The target is the alpha subunit of succinyl-CoA synthetase, or a part of it: MSKEIKDKNYEFYINADLSEYAGKWIAIVDGKVVASGEDPEEVYMKAEKKGGKDISLAYVPTDDLLIL

The starting antibody Fv, numbered sequentially along each chain: VH: QVQLVQSGAEVKKPGASVKVSCKASGYTFTGYYIHWVRQAPGQGLEWMGWIDPALGNTNYTQMFQGRVTMTRDTSISTAYMEVSRLRSDDTAVYYCARGRFGFSSTSSDDVWGKGTTVTVSS VL: QSALTQPPSASGSPGQSVTISCTGTSSDVGRLYFVSWYQQHPGKAPKLMIYEVSKRPSGVPDRFSGSKSGNTASLTVSGLQAEDEADYYCSSIAKKGVYVFGGGTKLTVL

A model of the two together, with the target as the first chain:
Amino acid sequence: MSKEIKDKNYEFYINADLSEYAGKWIAIVDGKVVASGEDPEEVYMKAEKKGGKDISLAYVPTDDLLIL
Amino acid sequence: QVQLVQSGAEVKKPGASVKVSCKASGYTFTGYYIHWVRQAPGQGLEWMGWIDPALGNTNYTQMFQGRVTMTRDTSISTAYMEVSRLRSDDTAVYYCARGRFGFSSTSSDDVWGKGTTVTVSS
Amino acid sequence: QSALTQPPSASGSPGQSVTISCTGTSSDVGRLYFVSWYQQHPGKAPKLMIYEVSKRPSGVPDRFSGSKSGNTASLTVSGLQAEDEADYYCSSIAKKGVYVFGGGTKLTVL
Repeated sequence: MSKEIKDKNYEFYINADLSEYAGKWIAIVDGKVVASGEDPEEVYMKAEKKGGKDISLAYVPTDDLLIL
Repeated sequence: QVQLVQSGAEVKKPGASVKVSCKASGYTFTGYYIHWVRQAPGQGLEWMGWIDPALGNTNYTQMFQGRVTMTRDTSISTAYMEVSRLRSDDTAVYYCARGRFGFSSTSSDDVWGKGTTVTVSS
Repeated sequence: QSALTQPPSASGSPGQSVTISCTGTSSDVGRLYFVSWYQQHPGKAPKLMIYEVSKRPSGVPDRFSGSKSGNTASLTVSGLQAEDEADYYCSSIAKKGVYVFGGGTKLTVL
């Protein structure tokens, strides 16, 4: 309880406007998208190649996701 | 603390449907994907799909496309998995498991339900 | 058929080390950057032992270690103990964000 570790990537994912990534996988590092694409392993590798640590992957759906 | 509590065992005839529930507690339900994994008697683990409880979107293995439906009710922190047109080879233990962002394995926070036995026999 | 191939069995004596392999067999599995390893005792749910190739969850002893080379991931269990006798599964993400499990390896402690 004392201090839950802030999950900057999760907070970004649930709050951000991700419409430009509709239908793609995104890699999130330090609360921002650093790579996107159709293949999640390639997206992860791109983020890692840029020196990303604590990489989060998520899929951005094309339908009503933007009404979040 | 963190738990996934699944509904009880089911016995079904071929052609029927089954809906298994998975109630989450001890964490923010919408913050983690729920995966469904089954295991036939004496066989290995077989991933069926995931649902993102925040958005409600799903991703199913091709083998289950058209026969499985994964849903959730965020007001009671519960995920559901329904298989239709059951066959005898759908007899298995069905597990729900918590994972972040579409991967159960992207963090040390992986949690599994105890499984729900579904038996399909005539 | 699984895109991840594991040997069906492995064995070792108490105190020895055993390595279980997990080989990607299709382009859909990629380079195995998201390999996890699960331990399953009879009648129990799987337990996560290794995630992201080599990371250990809290509470998993460091005698469990993971690695990869090319399209093969490995789980090494050193200092074998009787309770390590279980089934072990690798898993990875495949193309389009679906998961796959390997076929499983039954580890016997002799």

All structures and binding outcomes here are computed predictions, not measurements.

## Round 1: positions 34 and 97

The first replacements are light-chain F34L/G97F. F34 rests against target Y44 and L57, while G97 only grazes target W25. The pair is expected to weaken binding. No reliable pose emerges, so contacts cannot explain the loss, and the starting design remains the incumbent.

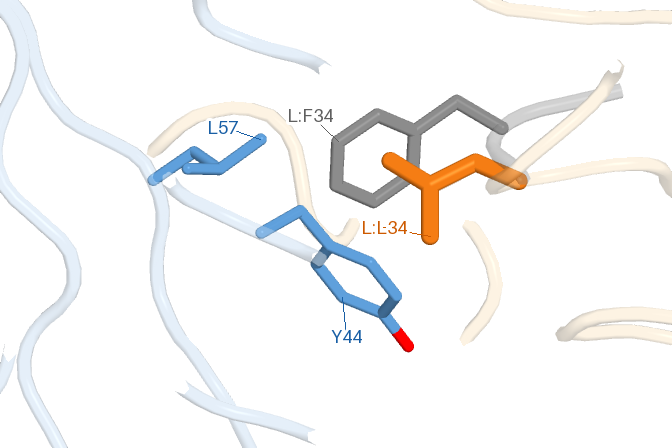
Light-chain F34L beside target Y44 and L57, with the old side chain gray, the new one orange and target residues blue. Each close-up shows one of several predicted models, with close polar atoms joined by dashes; only those that persist from model to model count as bonds in the text.

## Round 2: position 31

Heavy-chain G31E alters a CDR-H1 glycine whose backbone hydrogen-bonds to target Y10. Predicted affinity stands about level with the incumbent's, and the replacement is dropped. In a shifted pose, the glutamate packs on Y10 but lies near the like charge of target D7, and heavy-chain R100 loses its salt bridge to D7. Gains and losses may cancel.

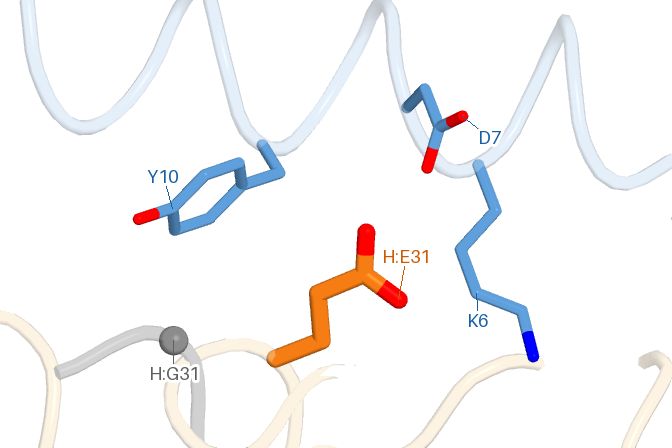
Heavy-chain G31E with target K6, D7 and Y10.

## Round 3: position 102

Heavy-chain G102K adds a side chain at a CDR-H3 position with no stable target contact. If it is engineered into this binder, the target is predicted to find it a tighter partner, and the variant becomes the incumbent.

K102 packs on target A58 and forms a main-chain hydrogen bond with L57 in the same strand. As the pose shifts, heavy-chain Y33 exchanges its hydrogen bond to target Y13 for one to the backbone of target Y59, and the R100 salt bridge disappears. The benefit probably comes from engaging the strand, since the lysine finds no charged partner.

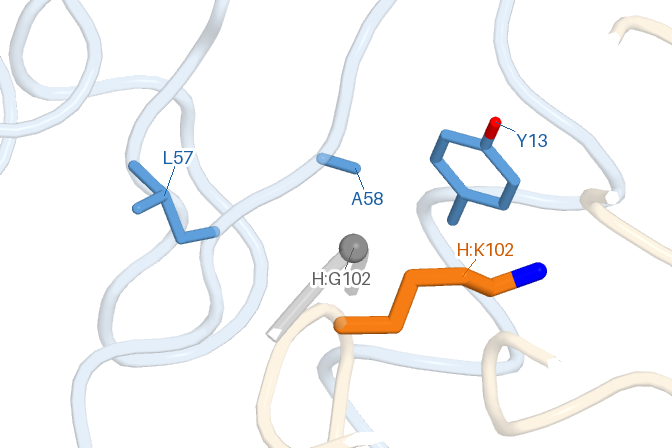
Heavy-chain G102K with target Y13, L57 and A58, the old binder laid onto the new pose.

## Round 4: positions 30 and 103

Next comes heavy-chain T30D/F103M. T30 hydrogen-bonds to target Y10, and F103 now nestles among target N9, Y10, Y13 and S56. In this variant, the binder's modelled hold on the target is essentially unchanged, and the incumbent stays. D30 keeps the hydrogen bond and adds packing on Y10, perhaps compensating for a methionine that retains only Y13.

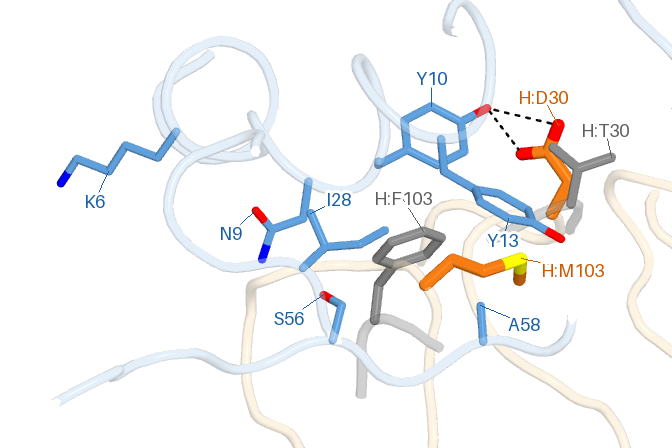
Heavy-chain T30D/F103M with target residues including N9, Y10, Y13 and S56.

## Round 5: position 33

Light-chain Y33R replaces a CDR-L1 tyrosine that lies against E41 and M45 on a target helix and hydrogen-bonds to E41 through its backbone. By prediction, it leaves the binder holding the target more tightly, and it is carried forward.

Arginine preserves those contacts and adds a salt bridge to target E48, although light-chain F34 slips off target L57. The likely advantage is a side chain long enough to pack along the helix while delivering positive charge to an acidic surface.

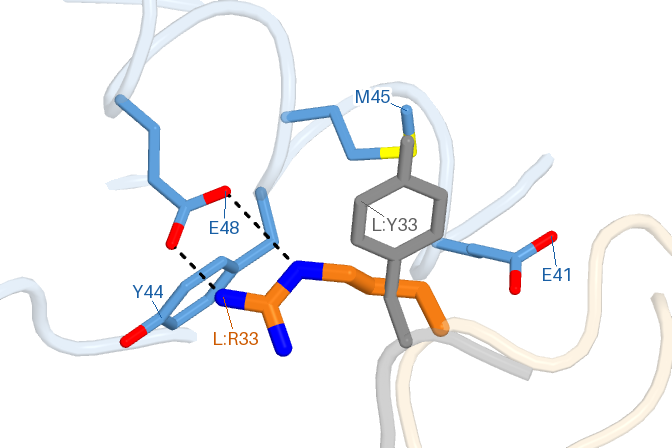
Light-chain Y33R with target E41, Y44, M45 and E48.

## Round 6: position 32

Light-chain L32Y changes a residue whose contact is a backbone hydrogen bond to target E41. It is expected to weaken binding greatly and is discarded. The tyrosine packs on target D39, P40 and E41, but light-chain positions 31 and 32 both lose their backbone bonds to E41, and heavy-chain Y33 and W50 leave target W25. The new packing apparently cannot repay those losses.

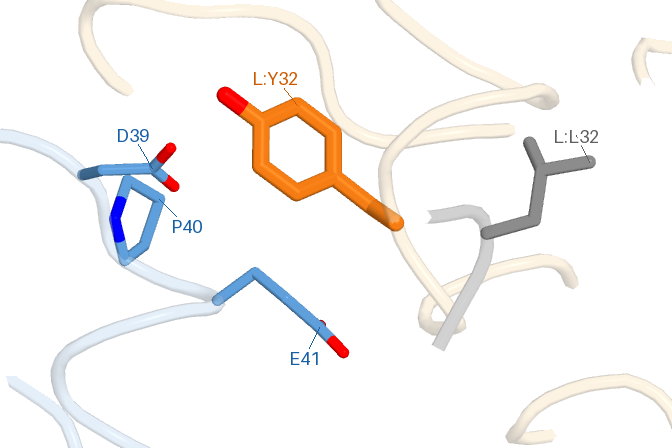
Light-chain L32Y with target D39, P40 and E41.

## Round 7: positions 101 and 97

This round combines heavy-chain F101Y with light-chain G97I. F101 lies against target L57, and G97 brushes target W25 and P40. Predicted affinity falls far below that of the incumbent, which is retained. Without a dependable pose, neither the added hydroxyl nor the added bulk can be singled out.

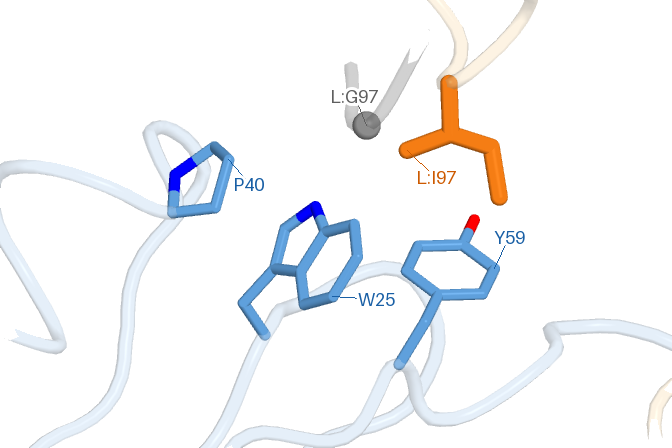
Light-chain G97I with target W25, P40 and Y59.

## Round 8: positions 103, 33 and 93

Heavy-chain F103L accompanies light-chain R33K/I93P. F103 contacts target N9, Y10, Y13 and S56; R33 engages target E41, M45 and E48; I93 touches target P40. With these replacements, the target is predicted to find the binder a much looser partner, and none is kept.

The pose moves. L103 scarcely reaches S56, K33 holds E41 but lacks the E48 salt bridge, and P93 contacts target W25 in place of P40. Any of these could contribute, though the lysine suggests that positive charge alone does not reproduce arginine's contacts.

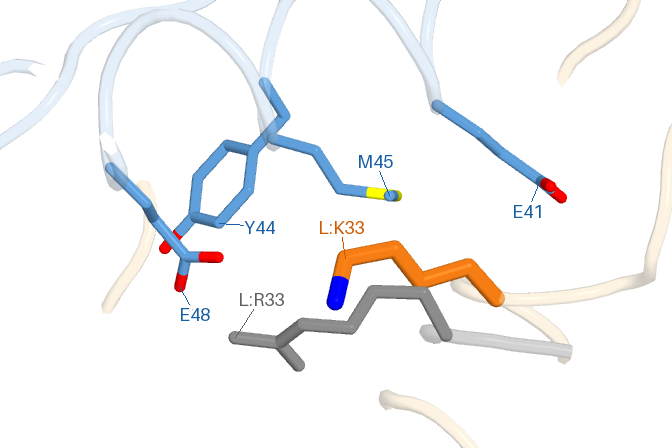
Light-chain R33K with target E41, Y44, M45 and E48.

## Round 9: positions 31 and 55

Heavy-chain G31E/L55F is joined by light-chain R31H. G31 barely meets target Y10, and L55 in CDR-H2 packs on target Y13 and P61. R31 has a backbone bond to target E41, a salt bridge to E42 and packing on M45. In this variant the computed hold is stronger, and all three replacements enter the incumbent.

E31 packs on Y10 and pairs with target K6, though still near D7. F55 presents a broader, aromatic surface to the same partners as leucine. H31 gives up the salt bridge but keeps its other contacts and adds packing on E41. Better packing is a plausible cause, but the credit cannot be divided.

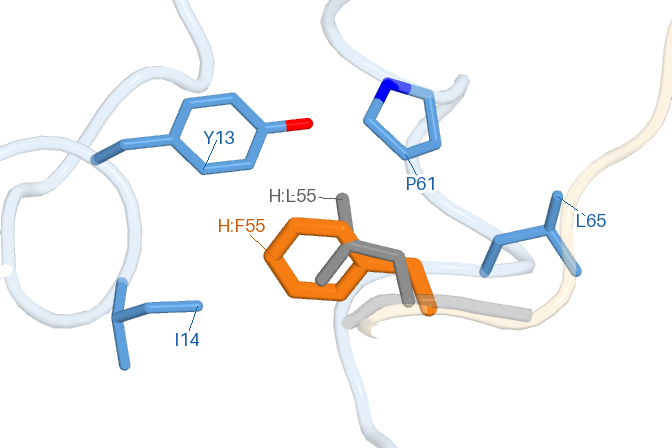
Heavy-chain L55F with target Y13, I14, P61 and L65.

## Round 10: position 34

Light-chain F34W enlarges the ring that rests on target Y44. Probably, it leaves the binder gripping the target far less tightly, and the model keeps F34. Tryptophan reaches target P40, E41 and L57 as well as Y44, yet light-chain L32 loses its backbone bond to E41 and light-chain H31 leaves target M45. The larger ring seems to gain contacts by disturbing the rest of its loop.

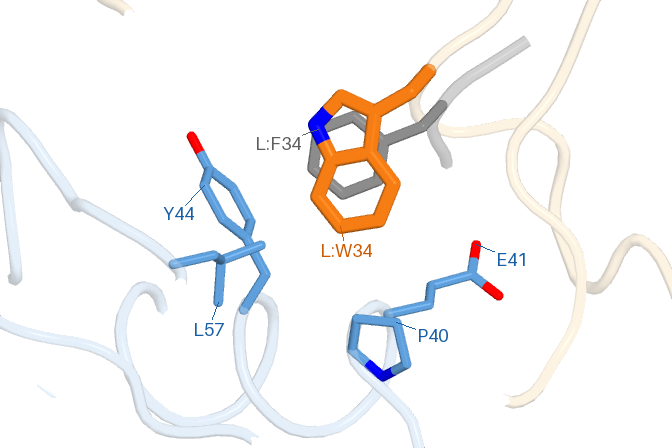
Light-chain F34W with target P40, E41, Y44 and L57.

## Round 11: position 32

Light-chain L32D places an acid where the binder's backbone bonds to target E41. It is expected to weaken binding and is set aside. The hydrogen bond vanishes, and the aspartate sits close to the negative charge of E41. Repulsion may unseat the loop, consistent with light-chain H31 again leaving target M45.

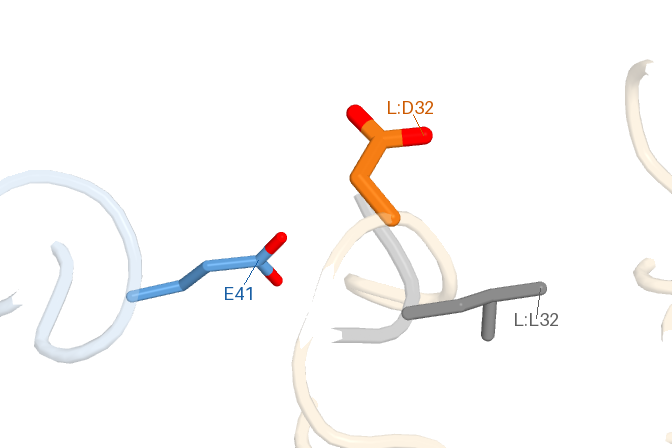
Light-chain L32D with target E41.

## Round 12: positions 30 and 31

Heavy-chain T30V/E31L removes two polar side chains. T30 hydrogen-bonds to target Y10, while E31 packs on Y10, pairs with target K6 and lies near target D7. Computed affinity stands roughly level with the incumbent's, so neither is adopted. Both new residues pack on Y10. Nonpolar contact and relief from D7 may offset the lost polar bonds.

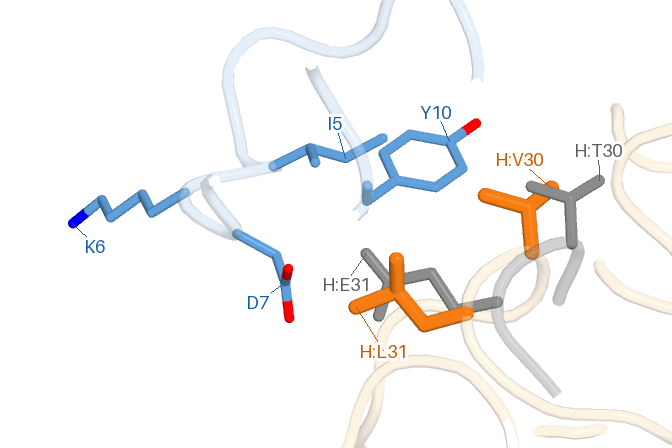
Heavy-chain T30V/E31L with target I5, K6, D7 and Y10.

## Round 13: position 32

Light-chain L32F puts an aromatic ring on the residue whose backbone binds target E41. The target is predicted to find this binder an essentially unchanged partner, and leucine stays. F32 preserves the backbone bond that tyrosine and aspartate both lose, suggesting that this bond matters more than side-chain size. Heavy-chain E31 loses its salt bridge to target K6 at no evident cost.

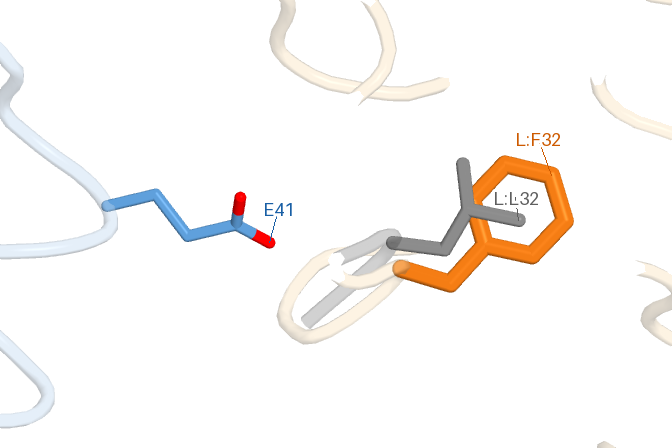
Light-chain L32F with target E41.

## Round 14: positions 103 and 97

Heavy-chain F103L is paired with light-chain G97F. F103 contacts target K6, N9, Y10, Y13 and S56, while G97 skims target W25 and P40. The variant's modelled hold is much weaker, and the incumbent stands.

L103 packs only on Y10 and Y13, with a backbone bond to S56. F97 presses on W25 and P40, while heavy-chain Y33 loses W25. Crowding at position 97 would fit rounds 1 and 7, but that position never changes alone.

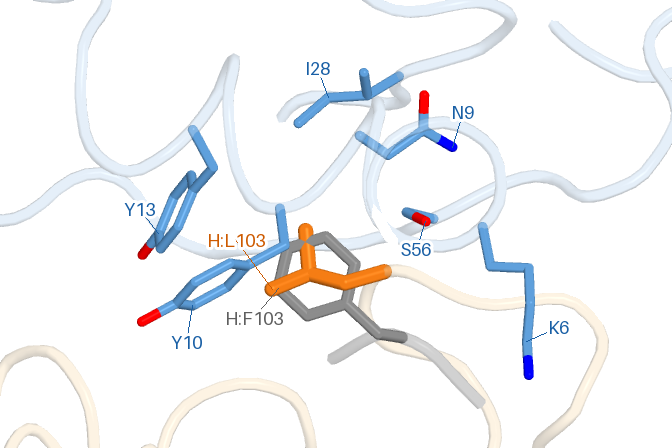
Heavy-chain F103L with target residues including N9, Y10, Y13 and S56.

## Round 15: positions 55 and 33

Heavy-chain F55I comes with light-chain R33D. F55 spans target Y13 and P61, and R33 engages target E41, M45 and E48. In the prediction, the pair leaves the binder attached far less tightly, and it is rejected.

I55 loses P61. D33 keeps the backbone bond but forfeits M45 and the E48 salt bridge, and brings negative charge close to E41. Light-chain H31 also loses its packing on that helix. Charge reversal is a likely contributor, though its effect is not isolated.

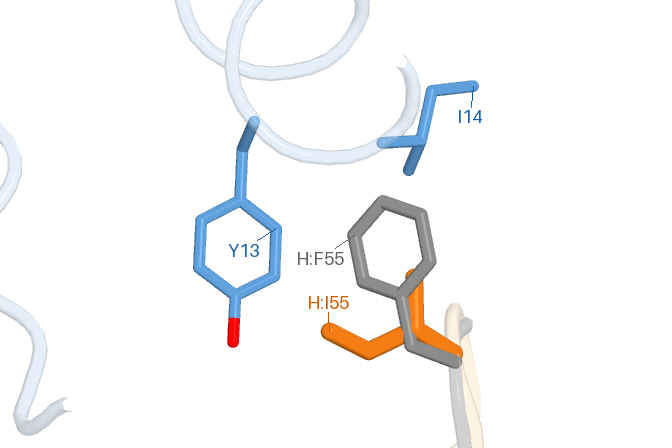
Heavy-chain F55I with target Y13 and I14, the old binder laid onto the new pose.

## Round 16: positions 54 and 93

Heavy-chain A54I is combined with light-chain I93L. A54 in CDR-H2 has no lasting target contact, and I93 in CDR-L3 touches target P40. The pair is expected to improve binding and is adopted. I54 reaches target Y13, and L93 packs on both P40 and target E41. Together, these modest additions of nonpolar contact appear to outweigh the loss of heavy-chain D52's hydrogen bond to Y13.

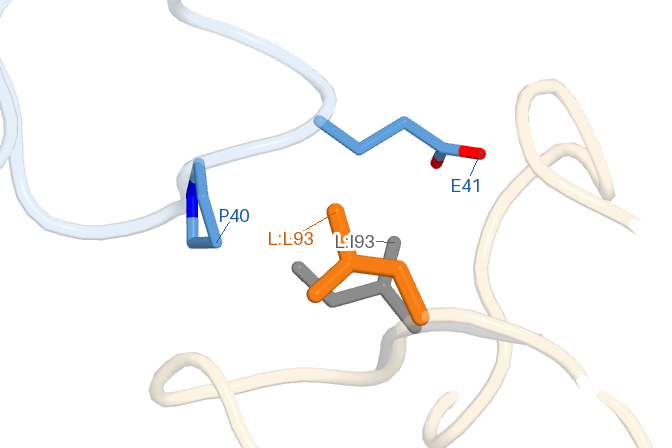
Light-chain I93L with target P40 and E41.

## What the target asks of a binder

The best design carries heavy-chain G31E/A54I/L55F/G102K and light-chain R31H/Y33R/I93L. It has a confidently modelled interface and is predicted to bind far better than the starting design.

Its sequence is: VH: QVQLVQSGAEVKKPGASVKVSCKASGYTFTEYYIHWVRQAPGQGLEWMGWIDPIFGNTNYTQMFQGRVTMTRDTSISTAYMEVSRLRSDDTAVYYCARGRFKFSSTSSDDVWGKGTTVTVSS VL: QSALTQPPSASGSPGQSVTISCTGTSSDVGHLRFVSWYQQHPGKAPKLMIYEVSKRPSGVPDRFSGSKSGNTASLTVSGLQAEDEADYYCSSLAKKGVYVFGGGTKLTVL

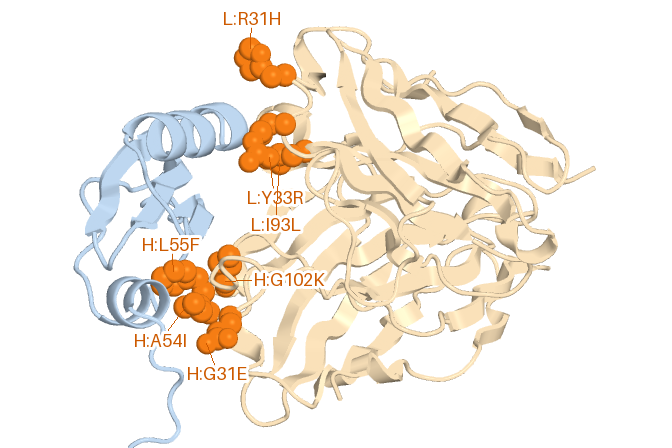
The final complex, with the target pale blue, the binder pale orange and side chains that differ from the start as orange spheres.

On the target's acidic helix, the predictions favor backbone hydrogen bonds from light-chain positions 31 to 33 to E41, with arginine at 33 reaching target E48. Light-chain position 32 accepts leucine or phenylalanine, position 34 suits phenylalanine against target Y44, and leucine at 93 covers target P40.

For the heavy chain, they favor hydrophobic side chains around target Y10, Y13 and P61, supplied by I54, F55 and F103. They also favor close contact with the target strand from L57 to Y59: in the final model, heavy-chain F101 makes the main-chain bond to L57, K102 packs on A58, and Y33 bonds to the backbone of Y59. Heavy-chain Y33 and W50 cover target W25, while positions 30 and 31 tolerate varied chemistry.

The predictions disfavor acids beside target E41, tyrosine at light-chain 32 and tryptophan at light-chain 34. Replacing light-chain G97 with a larger residue, or heavy-chain F103 with leucine, also looks risky, though the evidence comes only from combinations. Added contact appears to help only when the backbone bonds to E41 survive.